Editing a minibinder against the FliG C-terminal domain

The target was a bacterial flagellar motor switch protein, FliG C-terminal domain-containing protein.

Target sequence: MMFTFDDIARLTDREIQLILREVDTKDLATALKGAQPEMQDRIFSNVSERVSTMIKEEMEFSGPVRLSDVEEVQLRIVQTVRQLEEAGQITVVRGETQDVFV

Starting binder sequence: MSEKERRRERREHSVDVVANDALMILWLSGDADLAEKVIDEFLEENKDSEDKDAIEEGLAETLEAGERARRR

A model of the two together, with the target as the first chain:
């Protein structure tokens, strides 16, 4: 299975912090509009109450967005996650790629 | 995991949250004074900490990385 934006919820708090410092916060707000509640909660638990309120207001203020715009932003953030994985800073576990034969 | 390792992880998490908090405030609102105040208050709260040097170094590194990424 492909790694999706919602799969970020499975990373550690430290790994989420690494992602947060690398992404544009307005892009994050756009991506969250299309995210599952569990994913939204993971992000909001990793920022201050002040910032979570600011992000929620950005999501509301931006109004309706095109699904394609949300998907493009989510893909861009997923690409950032892949860059961090390539640098060895996060570990992404993909279920169907875990076959182990010795 | 040892208590020392858990303490280090909590410290590093706190540094990350504060740094990202300041960056997000700046980029969402443009309020550089508030962003700086958040950083300054955190540093003041930790000025007597035995981890003070590690806190300052980690904060500077995280802020620099976040600003560099956002310039892209």
């Amino acid at each position: 299975m492909m790694f999706t934006f919602d799969d970020i919820a499975r990373l550690t708090d430290r790994e989420i912090q690494l992602i947060l410092r690398e992404v544009d916060t307005k892009d994050l707000a756009t991506a969250l509009k299309g995210a599952q509640p569990e994913m939204q909660d993971r992000i909001f638990s990793n920022v201050s109450e002040r910032v979570s309120t600011m992000i929620k207001e950005e999501m509301e203020f931006s109004g309706p967005v095109r699904l394609s715009d949300v998907e493009e932003v989510q893909l861009r953030i997923v690409q950032t996650v892949r860059q961090l994985e390539e640098a060895g800073q996060i570990t992404v576990v993909r279920g169907e790629t875990q076959d182990v034969f010795v | 995991m040892s208590e020392k390792e858990r303490r280090r992880e909590r410290r590093e998490h706190s540094v990350d949250v504060v740094a990202n908090d300041a960056l997000m405030i700046l980029w969402l609102s443009g309020d550089a004074d508030l962003a700086e105040k958040v950083i300054d208050e955190f540093l003041e709260e930790n000025k007597d900490s035995e981890d003070k040097d590690a806190i300052e170094e980690g904060l500077a590194e995280t802020l620099e990385a976040g600003e560099r990424a956002r310039r892209r």

All structures and binding effects described here were computed rather than measured.

The first trial changed binder Trp27 to Met in helix 1, where the tryptophan only grazed target Lys26. Predicted affinity stayed about the same. The methionine lay against target Asp24 and Thr25, but a nonpolar side chain probably had little to gain from those polar neighbours. The starting sequence remained the working design.

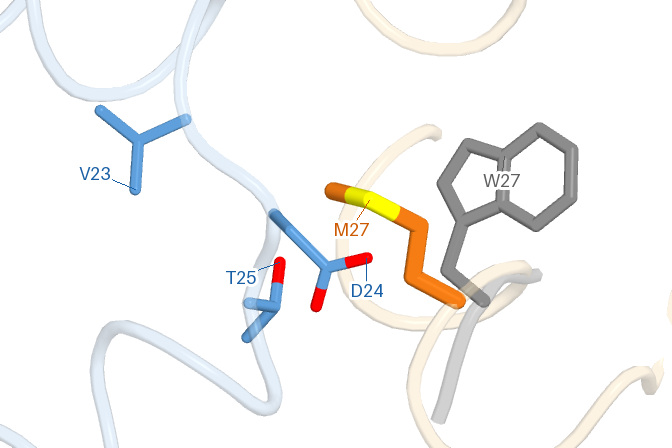
Binder Trp27 to Met beside target Val23, Asp24 and Thr25, with the old side chain in gray, the new one in orange and target residues in blue. The close-ups each come from a single predicted structure, whose polar contacts are dashed; the text goes by what most predictions agree on, which may be fewer bonds.

Next came Arg70 to Gln in binder helix 3. The arginine had hydrogen bonded to target Thr25 and to the backbone of target Leu20 and Val23. The modelled interaction was essentially unchanged, and the edit was not kept. Glutamine merely brushed target Val23, so the arginine's bonds apparently added little overall.

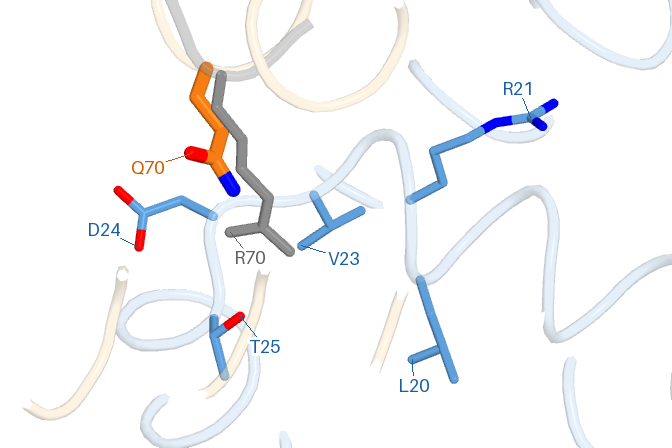
Binder Arg70 to Gln, with target Leu20, Val23 and Thr25.

The third trial paired binder Asn20 to Lys with Arg70 to Tyr. Asn20, in helix 1, had hydrogen bonded to target Gln17, including its backbone, and rested against target Leu20 and Arg21, while Arg70 made the bonds just described. Predicted affinity fell sharply, and both edits were dropped. The variant could not be placed reliably on the target. Since Arg70 had tolerated glutamine, suspicion fell on Lys20, a positive charge near target Arg21, although the tyrosine could not be ruled out.

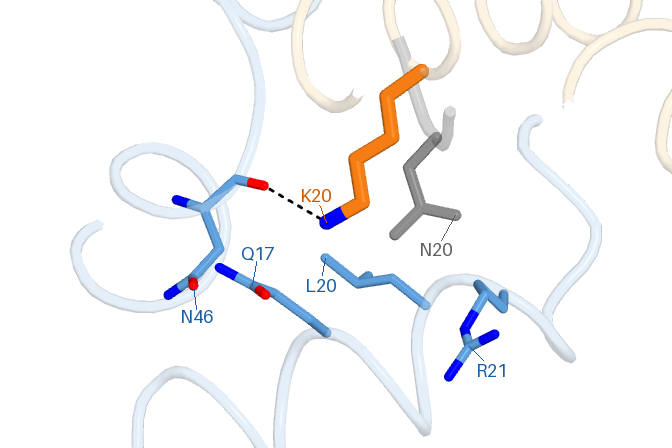
Binder Asn20 to Lys, with target Gln17, Leu20, Arg21 and Asn46.

Binder Ser29 to Leu altered a helix 1 residue that scarcely reached target Met54. The modelled interaction got weaker, so serine stayed. Leucine did settle against Met54, but binder Met24, Ala65 and Ala69 lost contact with target Thr25, Arg21 and Glu22, respectively. The extra bulk may have tilted the binder, trading a local gain for losses elsewhere.

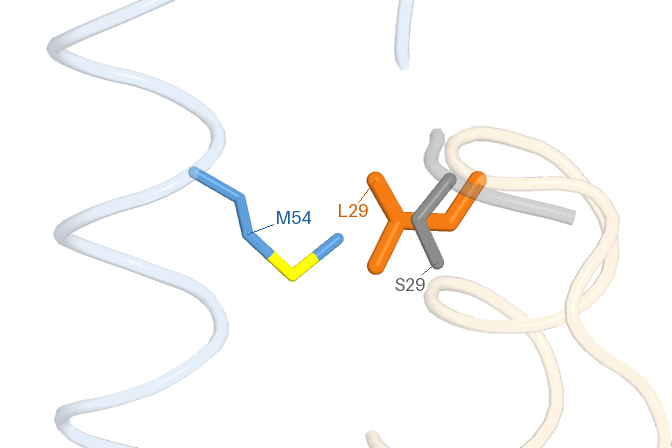
Binder Ser29 to Leu beside target Met54.

The fifth trial changed binder Trp27 to Arg, again replacing the ring that skimmed target Lys26. Predicted affinity rose, and Arg27 entered the working design. It hydrogen bonded to the backbone of target Leu20, Arg21 and Val23 and leaned on Thr25, though binder Ile25 lost contact with target Arg50. A target helix ends at this spot, and such ends tend to leave carbonyl oxygens exposed. Arginine can donate hydrogen bonds to them and methionine cannot, which plausibly explained the difference between the two edits.

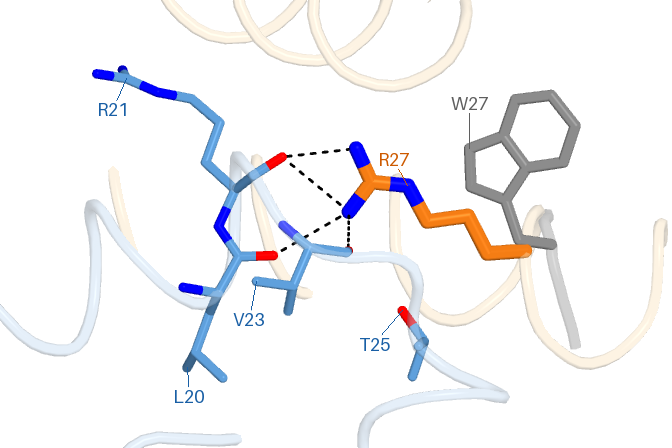
Binder Trp27 to Arg, with target Leu20, Arg21, Val23 and Thr25.

Asp16 to Glu and Leu23 to Ile were then tried together in binder helix 1. Asp16 had rested on target Gln17, and Leu23 had only just reached target Arg21. The modelled interaction got stronger, and both edits were carried forward. Glu16 kept the Gln17 contact and formed a salt bridge with Arg21, probably thanks to its longer reach, while Ile23 packed against the same arginine. Neither edit was tried alone, so the credit could not be divided.

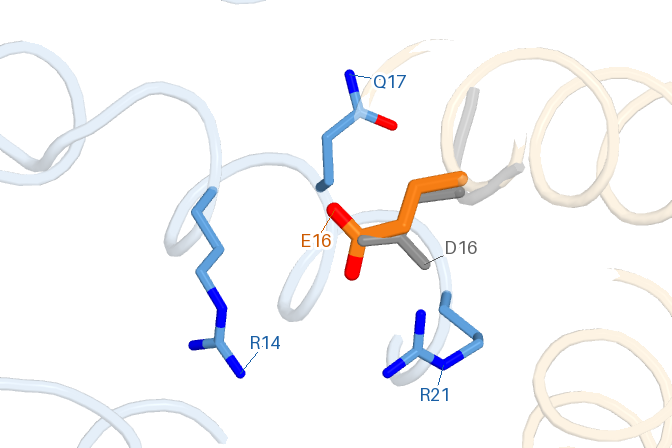
Binder Asp16 to Glu, with target Arg14, Gln17 and Arg21.

The seventh trial changed Leu28 to Glu in binder helix 1. In the working design, this leucine sat among target Thr25, Lys26, Met54, Ile55 and Glu58. Predicted affinity fell, and leucine was retained. The glutamate hydrogen bonded to Thr25 but left Met54 and Ile55 and ended up near the negative charge of target Asp24. Binder Met24 also lost some packing. Charge repulsion and lost nonpolar contact likely outweighed the new hydrogen bonds.

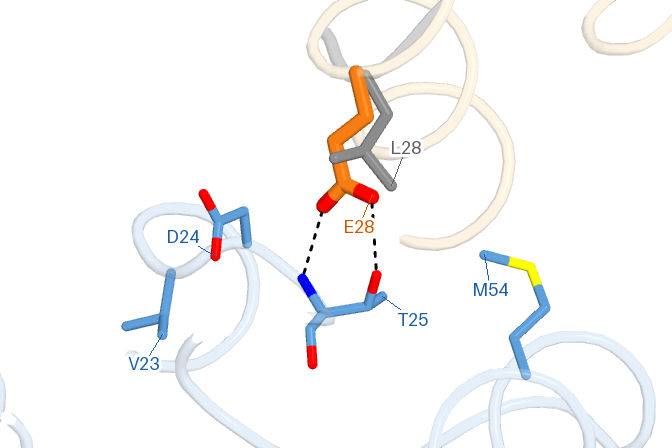
Binder Leu28 to Glu, with the old binder laid onto the new pose near target Asp24, Thr25 and Met54.

In binder helix 3, Thr62 to Trp replaced a residue that lay against target Arg21. The modelled interaction got much stronger, and Trp62 joined the working design. Its ring spanned target Gln17, Leu18 and Arg21, probably covering nonpolar surface that threonine was too small to reach. Binder Glu16 also gained a salt bridge with target Arg14, and binder Ile25 regained target Arg50. Some contacts were lost along the way, including that of binder Ile23 with target Arg21.

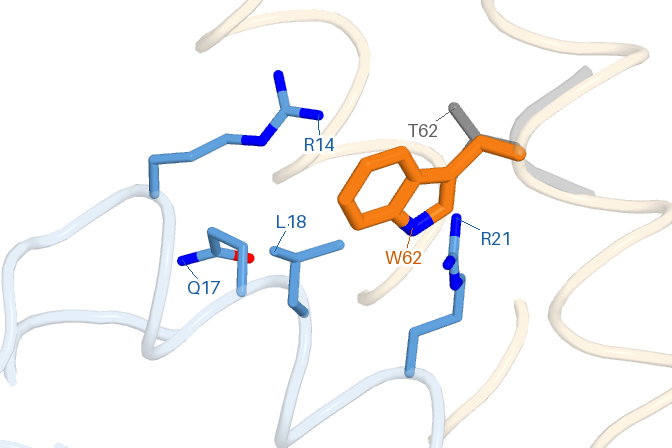
Binder Thr62 to Trp, with target Arg14, Gln17, Leu18 and Arg21.

The ninth trial changed binder Ser29 to Asp, at the position on the fringe of target Met54. Predicted affinity held roughly level, and serine was kept. Aspartate made closer contact with Met54, but a carboxylate presumably had little to gain from a methionine. Unlike leucine, it left the other contacts undisturbed.

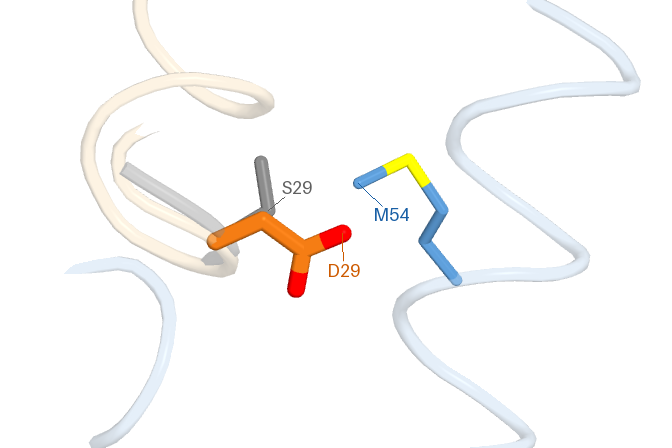
Binder Ser29 to Asp beside target Met54.

Binder Leu28 to Trp enlarged the side chain nestled among target Thr25, Lys26, Met54, Ile55 and Glu58. The result was a weaker modelled interaction, and the edit was discarded. Tryptophan kept most of those neighbours but lost Ile55, while binder Ile25 came off target Met54 and binder Arg27 came off target Thr25. Taken with the glutamate trial, this suggested a site that suited a nonpolar side chain of moderate size.

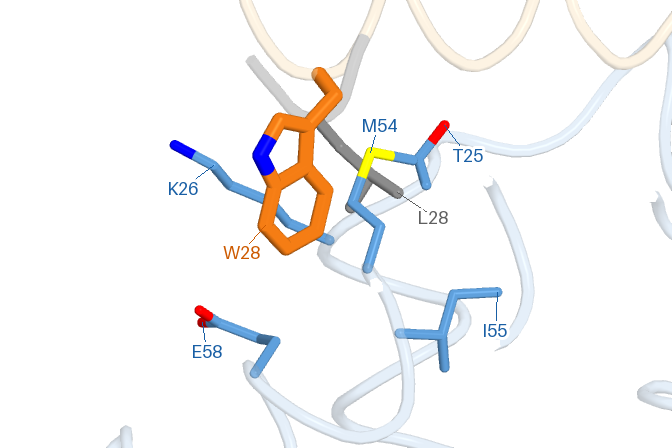
Binder Leu28 to Trp, with target Thr25, Lys26, Met54, Ile55 and Glu58.

The eleventh trial changed Met24 to Phe in binder helix 1, where methionine was tucked against target Leu20, Thr25, Val47 and Val51. Predicted affinity fell, so methionine stayed. The ring reached the target's Leu28 and Ile55 but left Val47, and binder Arg27 lost its bonds to the backbone of target Leu20 and Arg21. A rigid ring may have fitted this hydrophobic patch only by shifting the helix, where flexible methionine could adapt.

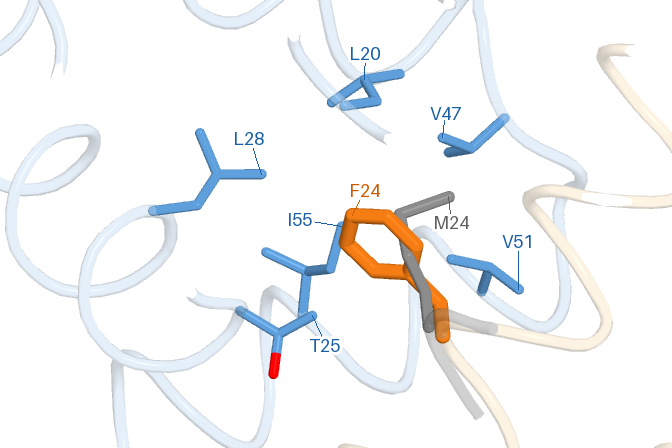
Binder Met24 to Phe, with target Leu20, Thr25, Leu28, Val47, Val51 and Ile55.

Val38 to Ile, in binder helix 2, lengthened a side chain in marginal contact with target Arg50. It made no real difference to the modelled interaction and was not adopted. Isoleucine likewise only grazed Arg50, although binder Ile25 picked up target Val51. The position was probably too peripheral for an extra carbon to matter.

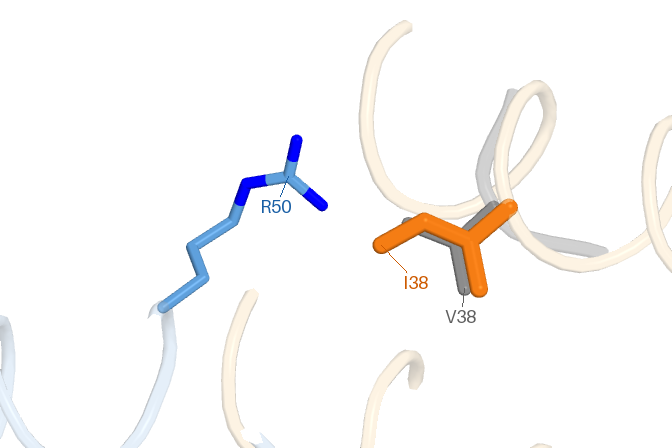
Binder Val38 to Ile beside target Arg50.

The thirteenth trial changed binder Asp21 to Pro, replacing a helix 1 residue that hydrogen bonded to target Ser48. Predicted affinity fell steeply, and aspartate was retained. No dependable bound arrangement emerged, so there were no new contacts to interpret. Proline lacks both the carboxylate and the backbone NH that a helix uses, and it likely distorted the helix bearing most of the interface.

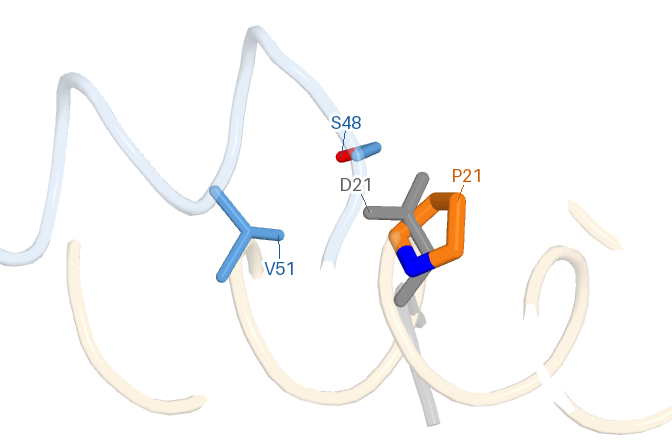
Binder Asp21 to Pro, with the variant laid onto the earlier design's pose near target Ser48 and Val51.

Binder Glu16 to Gly removed a side chain that lay along target Arg14 and Gln17 and formed a salt bridge with Arg14. The modelled interaction got weaker, and glutamate stayed. Glycine hardly reached Gln17, and binder Asn20 lost a hydrogen bond to that residue, though binder His13 gained one. The missing salt bridge was a likely cause, perhaps compounded by glycine's tendency to loosen helices.

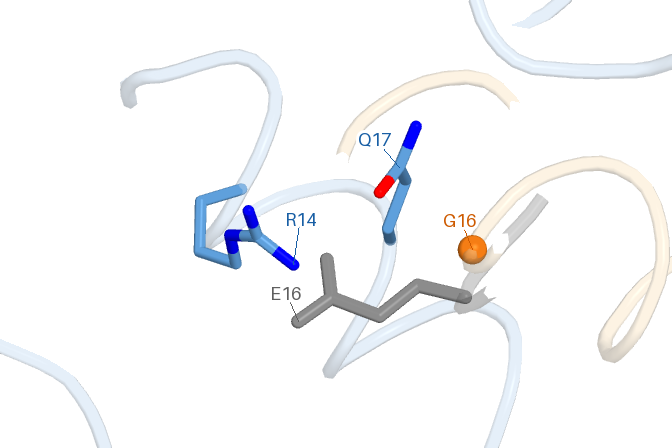
Binder Glu16 to Gly, with target Arg14 and Gln17.

The fifteenth trial combined Trp62 to Glu and Ala69 to His in binder helix 3. The tryptophan had covered target Gln17, Leu18 and Arg21, and the alanine had touched target Glu22. A large fall in predicted affinity followed, and neither edit was kept. Glu62 formed a salt bridge with Arg21 but gave up the ring's packing, while His69 still touched Glu22. Losing the ring seemed the likelier cause, given the earlier gain from tryptophan alone, but histidine may have contributed.

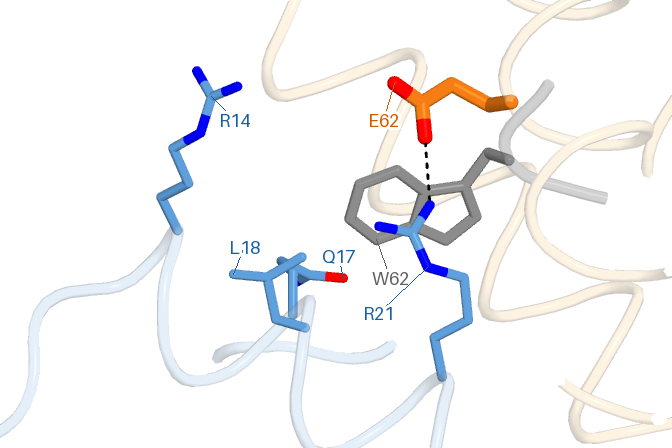
Binder Trp62 to Glu, with target Arg14, Gln17, Leu18 and Arg21.

Binder Met24 to Lys revisited the residue seated against target Leu20, Thr25, Val47 and Val51. The modelled interaction got much weaker, leaving the working design as it was. Lysine lost Val47 and hydrogen bonded to the backbone of target Leu20 and Val23, while binder Arg27 lost its bonds to the target backbone. The lysine apparently competed with the arginine for the same carbonyls, besides bringing a charge into a largely nonpolar patch.

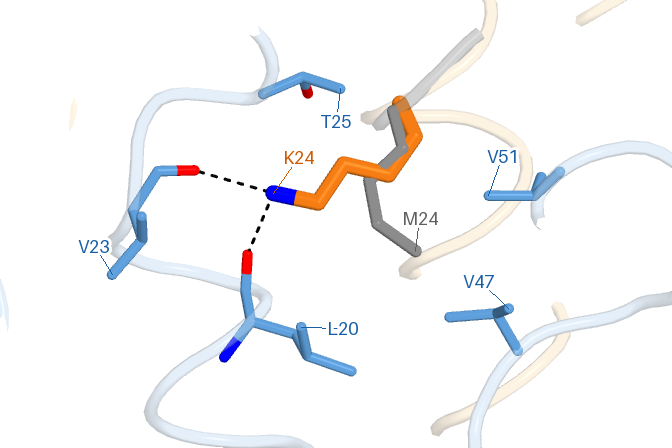
Binder Met24 to Lys, with target Leu20, Val23, Thr25, Val47 and Val51.

The best design overall carried Asp16 to Glu, Leu23 to Ile, Trp27 to Arg and Thr62 to Trp. Its predicted affinity was far above that of the starting binder, and its interface was modelled with confidence.

Final binder sequence: MSEKERRRERREHSVEVVANDAIMILRLSGDADLAEKVIDEFLEENKDSEDKDAIEEGLAEWLEAGERARRR

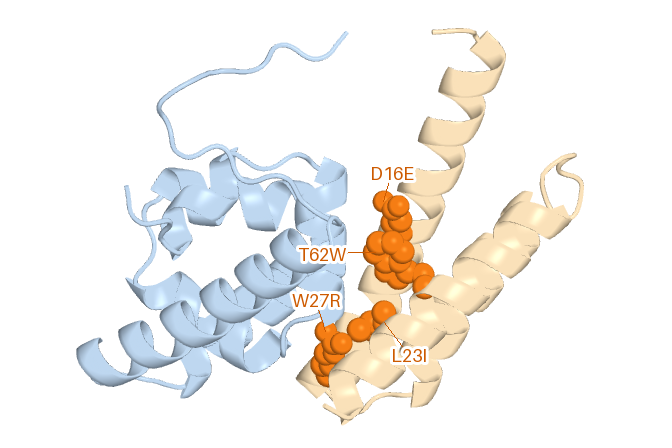
The final complex, with the target in pale blue, the binder in pale orange and the side chains that differ from the start as orange spheres.

The predictions favored a binder with medium-sized nonpolar side chains at the centre of helix 1: Met24 against target Leu20, Val47 and Val51, and Leu28 against target Met54 and Ile55. They also favored a long hydrogen bond donor, binder Arg27, at the backbone of target Leu20, Arg21 and Val23, and a broad aromatic, binder Trp62, over target Gln17, Leu18 and Arg21. Polar binder residues completed the interface, with Glu16 paired to target Arg14, Asn20 to target Gln17 and Asp21 to target Ser48, though the evidence for the last two side chains was less direct.

The predictions disfavored charges or bulky rings at binder positions 24 and 28, leucine at 29, glycine at 16 and proline at 21. Nothing tried at binder positions 29, 38 or 70 raised predicted affinity. Added contacts generally did not pay when they unseated the binder's Met24, Arg27, Leu28 or Trp62.